The target was a three-helix bundle dimerization domain-containing protein from the Terrabacteria group.

Target sequence, possibly a single domain: MTAESTASNHVLMPSSDEIRRLEELPDRLAQRFPAISTWTITTIVHEVHHGFDGRPVREFVPLLVERVAARQLVSAVR

Starting nanobody, numbered sequentially along the chain: EVQLVESGGGVVQPGGSLRLSCAASGFTISRNIMYWYRQAAGIERELIASIERDGSAGYVKSVKGRFTISRDNSENTMYLQMNSLRAEDTGLYYCAKGSLVPLGSDPDDFELIWYWGQGTLVTVSS

Co-folded model of the target and the binder:
Amino acid sequence: MTAESTASNHVLMPSSDEIRRLEELPDRLAQRFPAISTWTITTIVHEVHHGFDGRPVREFVPLLVERVAARQLVSAVR
Amino acid sequence: EVQLVESGGGVVQPGGSLRLSCAASGFTISRNIMYWYRQAAGIERELIASIERDGSAGYVKSVKGRFTISRDNSENTMYLQMNSLRAEDTGLYYCAKGSLVPLGSDPDDFELIWYWGQGTLVTVSS
């Protein structure tokens, strides 16, 4: 499917469930990374989430955001 | 090619002010979240300020009320106005952006990579 214009114009906005799950991530990650400030954790979660803007399939975005953010935070603790 | 070039650092007395600049090329700053970090000797880089695509700003507690992040989209340049400088603000200041890239061959595996400038040195000394 190369219908670029149709796919790009039909990108769904984040659902209320997606937003709720993302709002819970910083506190959950802060428990795993107590040496890193909540400000930094929230910023990284937000940056990673921004990187998924425009993706048409949103169901796993919160899981992917958590995975990428945790990977980044592991590197920062070193 | 993404490039970030910081400038405006220097030597200033406590209580003084400096304005740092970050000239961006290879991308449009208004389409990205942009950040300022600083690094004191022997300490890891610290995130100190951010500016969102819509222009809203965030700050770490130690600089809130003293530092102001801003940008000029027509010049593709970001700024950090630093007032009421303290000795603890001494360090190398970097502007930065993140980018989410695919990790290996897995289309659902990503990593966050960071682009940095070379930094501009701020020294606050009496």

All structures and binding effects described here were computed rather than measured.

The first design was Y35H + G98D. The binder's Tyr35, in CDR1, lay against target Thr43 and Glu47 and hydrogen-bonded to the latter, while Gly98, in CDR3, just grazed that glutamate. Applied to this binder, the pair was predicted to be highly detrimental to binding. No reliable complex emerged, perhaps because histidine fell short of tyrosine's reach or aspartate repelled Glu47.

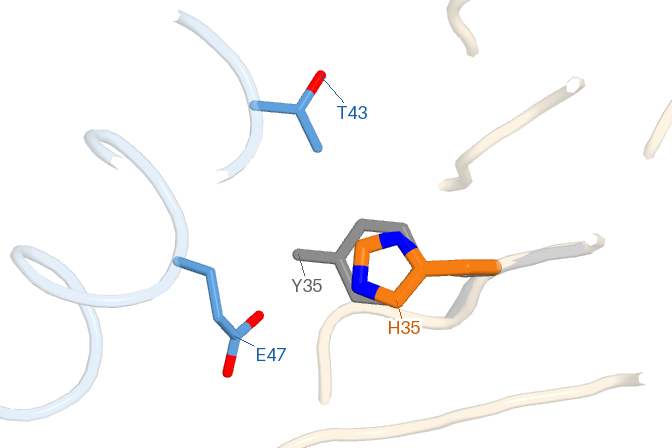
Y35H overlaid on the earlier pose, with the old side chain gray, the new one orange and target Thr43 and Glu47 blue. Throughout, dashed lines are the polar contacts of just the one model drawn; the text goes by what most predictions agree on, which may be fewer bonds.

F110I replaced a CDR3 residue that rested on target Phe52 and Arg55 and hydrogen-bonded through its backbone to Arg71. The variant was predicted to associate about as readily as the starting nanobody, which remained the current lead. Isoleucine met target Phe52 and Val68, binder Leu100 lost Val68, and the salt bridge to Arg71 passed from binder Asp109 to Glu111. Gains and losses apparently balanced.

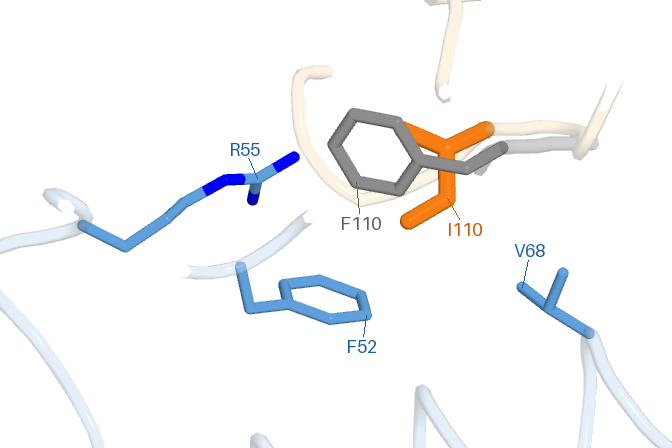
F110I beside target Phe52, Arg55 and Val68.

R53Y + G98L changed the glycine near target Glu47 along with CDR2's Arg53, which packed against and hydrogen-bonded to target His50 and paired with Asp53. As far as predicted binding went, the combination was very harmful. Without a dependable pose, a lost salt bridge and crowding at binder position 98 were both plausible causes.

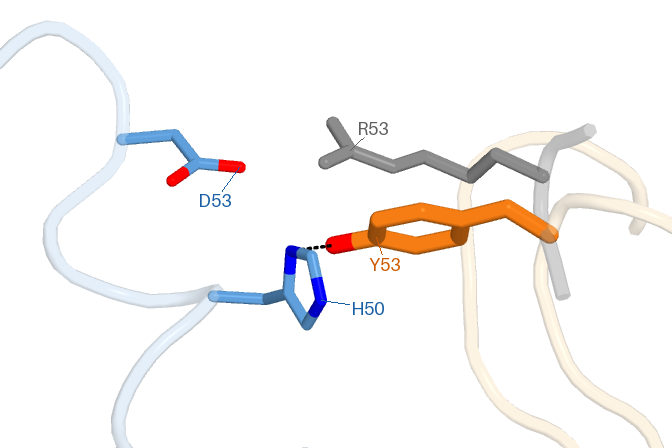
R53Y beside target His50 and Asp53.

L100D + P107L + E111D altered CDR3. Leu100 covered target Gly51, Phe52 and Val68, whereas Pro107 only brushed target Arg55, and Glu111 target Val68 and Arg71. These swaps were predicted to weaken binding severely. The model gave no trustworthy arrangement, possibly because a carboxylate suited leucine's nonpolar patch poorly.

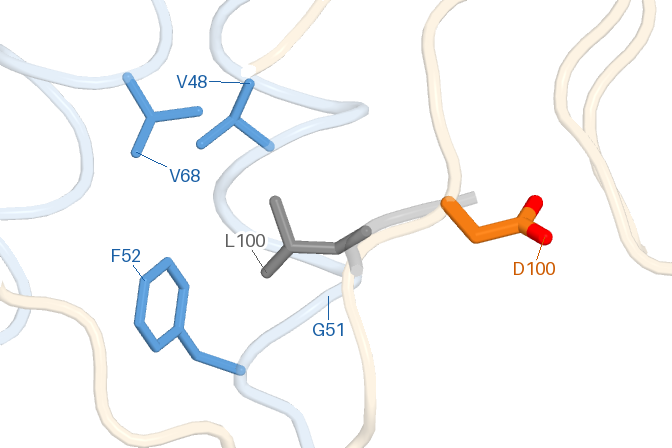
L100D with target Val48, Gly51, Phe52 and Val68.

R31K + G58A + L100R replaced the same leucine, plus CDR1's Arg31 and CDR2's Gly58, which skimmed target His50 and Trp39 respectively. The variant was expected to associate far less readily than the current lead. Its pose was unresolved. Charge of either sign may have been unwelcome at binder position 100, though neither was tested alone.

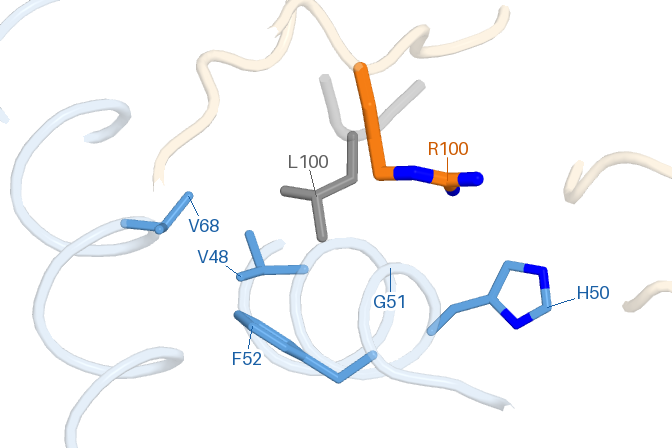
L100R with target Val48, His50, Gly51, Phe52 and Val68.

Y35Q changed only the tyrosine lying across target Thr43 and Glu47. For modelled binding, the swap was strongly detrimental. No convincing complex formed. Glutamine can also donate a hydrogen bond, so the result suggested that the ring's packing or reach mattered.

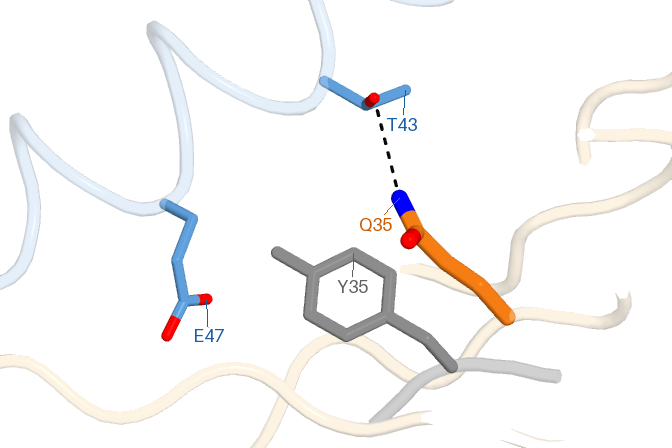
Y35Q beside target Thr43 and Glu47.

Y35Q + Y59F repeated that swap and removed the hydroxyl of CDR2's Tyr59, at the fringe of target Trp39. In this binder, the pair was predicted to be very damaging. The pose was again uncertain, and phenylalanine evidently did not compensate for losing binder Tyr35.

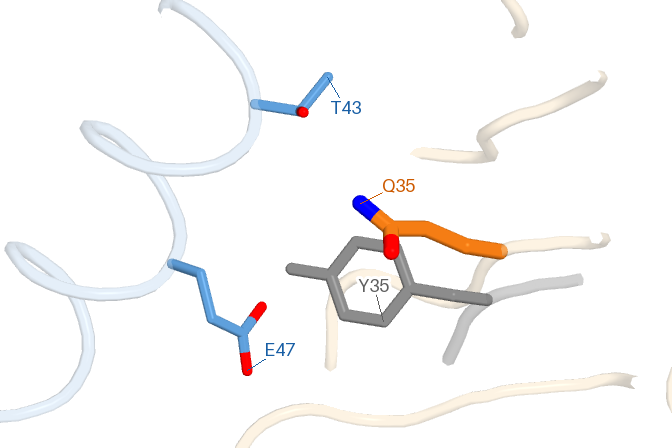
The Y35Q swap of this pair, with target Thr43 and Glu47.

L112N put an amide in place of the CDR3 leucine nestled among target Glu47, Val48 and Gln72. This design was predicted to associate much less readily than the current lead. It could not be placed reliably. Since asparagine is only somewhat smaller, the loss of hydrophobic surface was the likely cause.

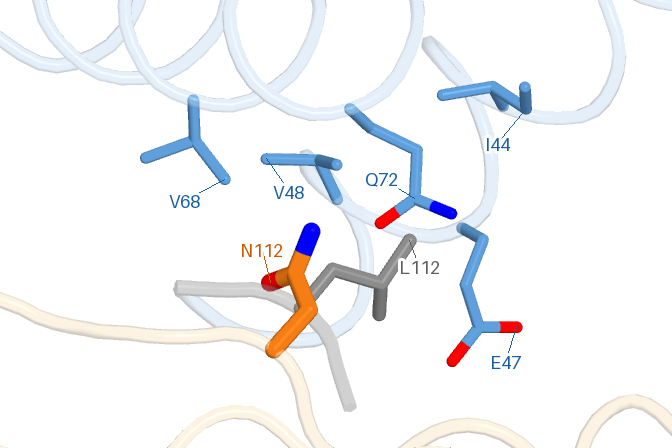
L112N overlaid on the earlier pose, with target Ile44, Glu47, Val48, Val68 and Gln72.

F110V shrank the binder side chain resting on target Phe52 and Arg55. For predicted binding it was beneficial, and this design became the current lead. Valine kept Phe52 and the backbone hydrogen bond to target Arg71, although binder Leu100 lost target Val68 and binder Asp109 lost its salt bridge. Keeping the backbone bond may have distinguished it from F110I.

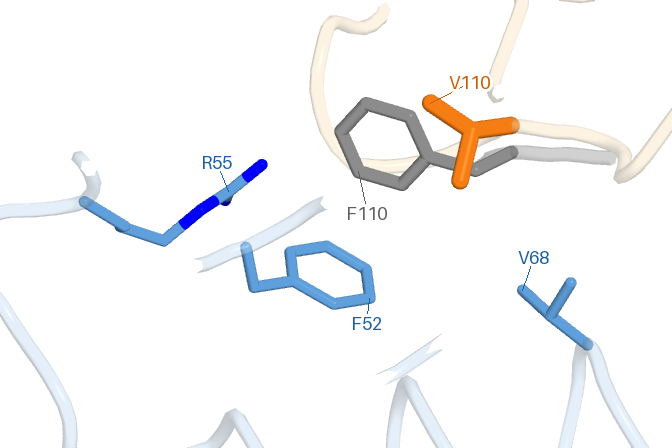
F110V beside target Phe52, Arg55 and Val68.

On that background, P107Q + V110I + W114A changed the proline near target Arg55, the valine on target Phe52, and CDR3's Trp114, which leaned on target Glu47 and hydrogen-bonded to Gln72. Together the swaps were predicted to impair binding greatly. No clear pose resulted. Removing the broad indole was a plausible cause, but was not isolated.

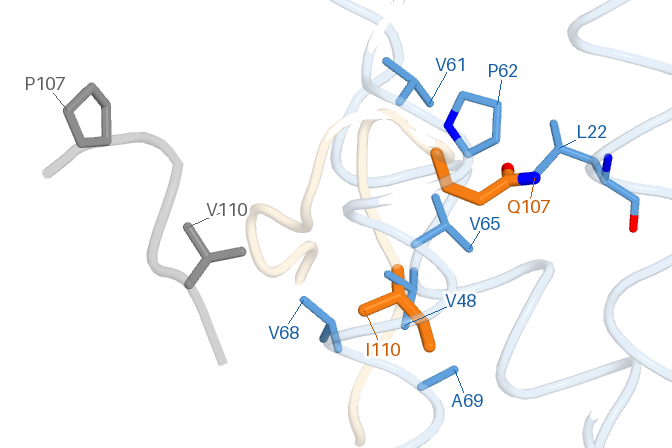
V110I and P107Q overlaid on the earlier pose, with target residues including Val48, Val65 and Val68.

E52L + L112F replaced CDR2's Glu52, by then only grazing target His46, and binder Leu112, whose packing was now joined by a backbone hydrogen bond to target Gln72. The variant was expected to associate far less readily than the current lead. Its contacts could not be assigned, but the ring may have overfilled leucine's space.

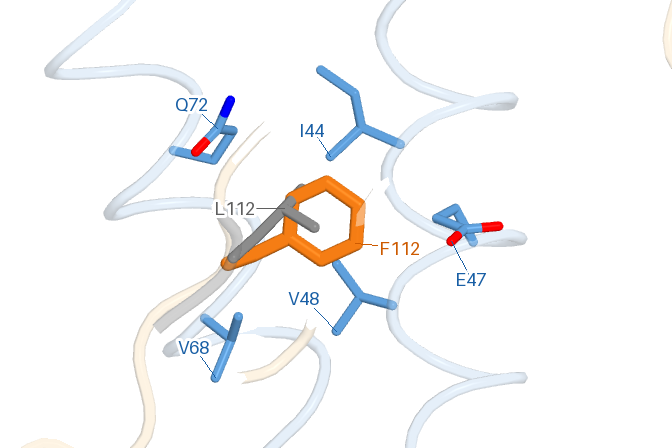
L112F among target Ile44, Glu47, Val48, Val68 and Gln72.

R53N + L103D + D109W shortened the arginine engaging target His50 and Asp53 and changed CDR3's Leu103 and Asp109, both marginal to target Arg71. In terms of computed binding, it was a large setback. The new aspartate and binder Glu111 formed salt bridges with Arg71, and tryptophan lay on target Arg67 and Arg71. However, asparagine scarcely reached His50, binder Asp108 lost target Arg55 and Leu64, and binder Leu112 lost its backbone bond. Those losses probably outweighed the gains.

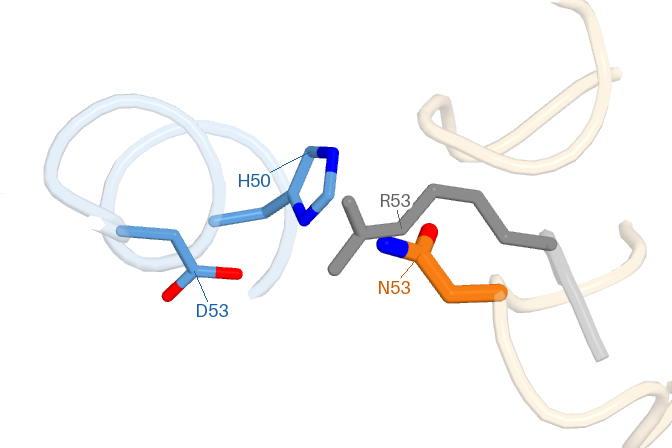
R53N beside target His50 and Asp53.

G98D alone added a side chain where the binder's glycine approached target Glu47. Applied to the current lead, it was predicted to be severely detrimental. No credible complex remained. Charge repulsion, crowding or a backbone that needed glycine could each have explained this, and the last two also fitted the earlier leucine variant.

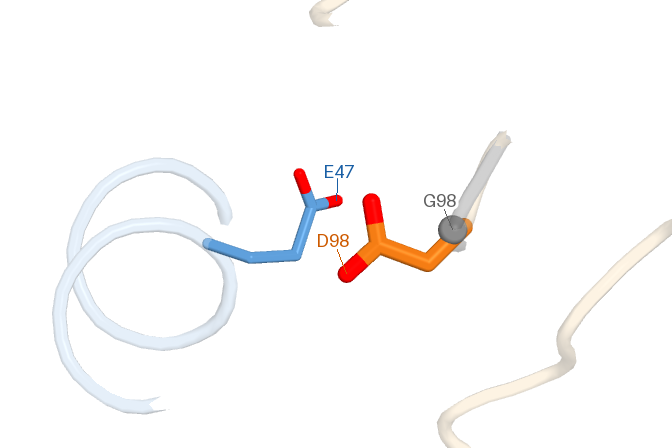
G98D overlaid on the earlier pose, beside target Glu47.

V110D + L112Y replaced the binder's aliphatic contacts with target Phe52 and with Glu47, Val48 and Gln72. The design was predicted to associate much less readily than the current lead. It had no reliable pose. Burying a charge could have been costly, as could forcing another aromatic ring into binder position 112.

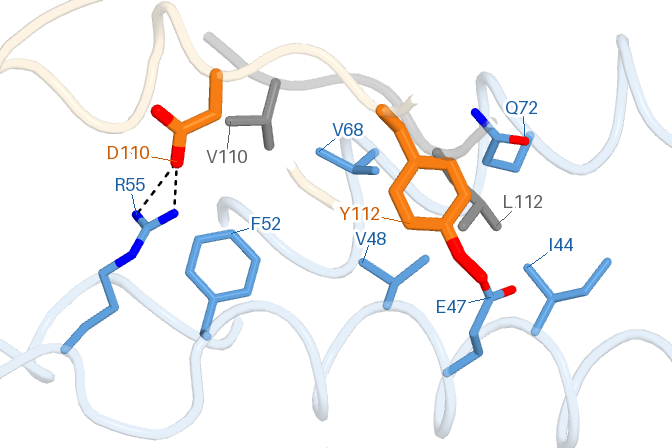
L112Y and V110D with target residues including Glu47, Val48, Phe52 and Gln72.

Y35R + W114H exchanged the binder's tyrosine and tryptophan that both lay against target Glu47. As far as modelled binding went, this was highly unfavorable. Arginine retained the packing, hydrogen-bonded to the backbone of target Thr43 and formed a salt bridge with Glu47, which also gained hydrogen bonds from the histidine and binder Gly98's backbone. Polar pairing, which costs desolvation, seemingly could not replace the large rings.

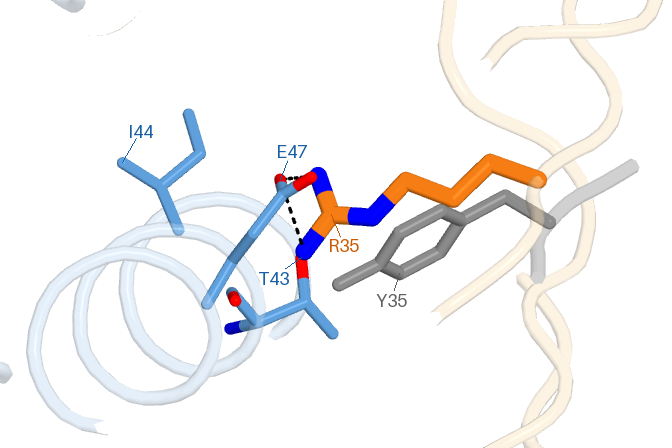
Y35R beside target Thr43, Ile44 and Glu47.

D108L + L112I changed CDR3's Asp108, which paired with target Arg55 and touched Leu64, and the leucine on target Glu47, Val48 and Gln72. The swaps were predicted to reduce binding sharply. Binder Leu108 kept Leu64 and gained a backbone bond to target Arg67 but lost the salt bridge, while Ile112 kept its backbone bond and packed only against target Val48. New salt bridges from binder Asp109 and Glu111 to target Arg71 apparently did not compensate.

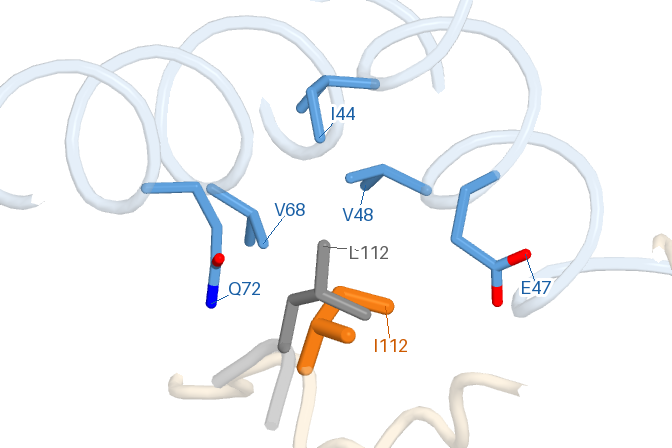
L112I among target Ile44, Glu47, Val48, Val68 and Gln72.

G58S + D108Y changed the glycine skimming target Trp39 and the same aspartate beside target Arg55 and Leu64. The variant was predicted to associate more readily than the current lead, and replaced it. Serine rested on Trp39, while tyrosine spanned target Phe52, Arg55, Val57 and Leu64 and hydrogen-bonded to Val57's backbone. Binder Glu111 also paired with target Arg71. A ring tipped with a hydroxyl seemed well suited to this site, though either swap could have contributed.

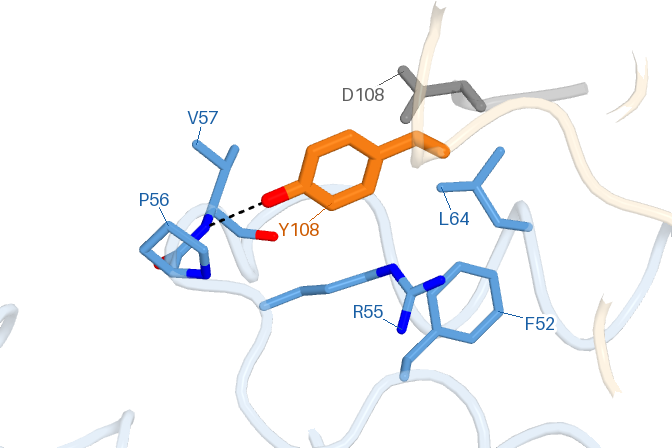
D108Y with target Phe52, Arg55, Pro56, Val57 and Leu64.

G98Y + Y108M enlarged the glycine near target Glu47 and replaced the tyrosine reaching target Val57. For predicted binding, the pair was strongly detrimental. No dependable pose was found. Crowding at binder position 98 fitted the earlier results, and methionine also lacked tyrosine's ring and hydroxyl.

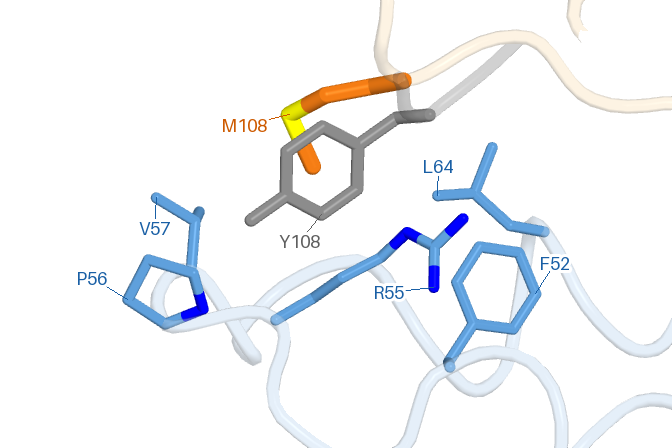
Y108M overlaid on the earlier pose, with target Phe52, Arg55, Pro56, Val57 and Leu64.

I33D + L100I + V110I changed CDR1's Ile33, which touched target His50, the leucine then covering target Val48, Gly51 and Phe52, and the valine on Phe52. Applied to this binder, the set was predicted to be beneficial, and it became the current lead. Binder Ile100 kept only Gly51, while Ile110 covered Gly51 and Phe52 and retained the backbone bond to target Arg71. Binder Leu112 reached target Ile44, and Pro107 traded a backbone bond with target Arg55 for packing. Better nonpolar fit may have helped, but the contacts did not fully explain the gain: binder Asp33 sat near the like charge of target Glu47, and binder Arg53 lost its salt bridge.

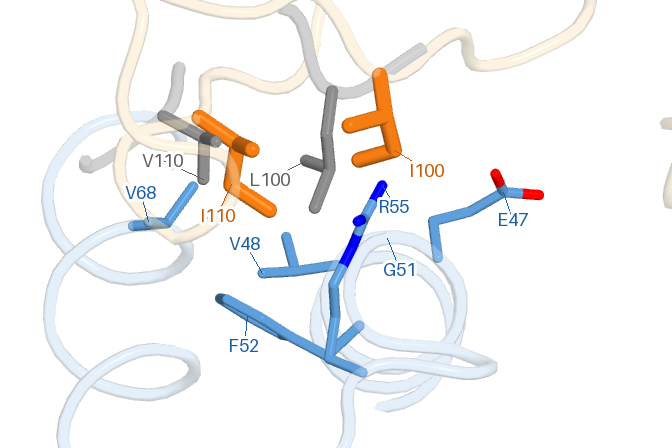
V110I and L100I with target residues including Val48, Gly51, Phe52 and Val68.

That design was the best overall, carrying I33D + G58S + L100I + D108Y + F110I, and was predicted to bind far better than the starting nanobody.

Final sequence: EVQLVESGGGVVQPGGSLRLSCAASGFTISRNDMYWYRQAAGIERELIASIERDGSASYVKSVKGRFTISRDNSENTMYLQMNSLRAEDTGLYYCAKGSIVPLGSDPYDIELIWYWGQGTLVTVSS

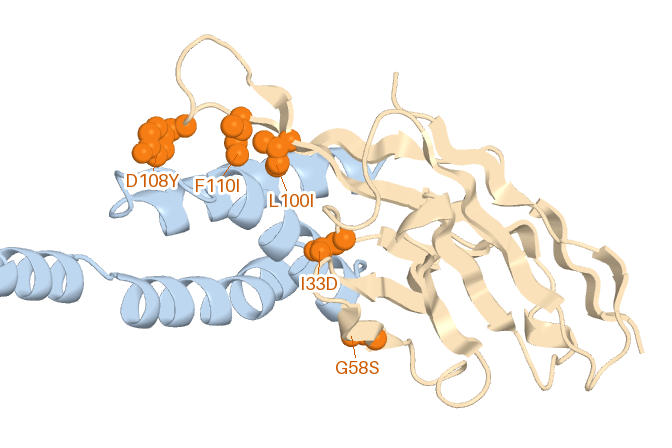
The whole final complex, with the target pale blue, the binder pale orange and side chains differing from the start as orange spheres.

The predictions favored a binder that met this target with aromatic and aliphatic side chains. They favored Tyr35 across target Thr43 and Glu47, Gly98 beside that glutamate, and Leu112 among target Ile44, Glu47, Val48 and Gln72, each supported by a single swap. Binder position 110 suited valine or, in the final combination, isoleucine against target Phe52. Combined swaps gave less direct support for Tyr108 between target Phe52 and Leu64, Trp114 on target Glu47 and Gln72, an aliphatic residue at 100 over target Gly51, and Arg53 on target His50. Binder Ser58 and framework Leu47 and Val60 covered target Trp39.

The predictions disfavored every side chain tried at binder position 98, every replacement tried for Tyr35 or Leu112, and designs with charge at 100 or 110. Extra salt bridges to target Glu47 or Arg71 did not rescue designs that gave up established contacts.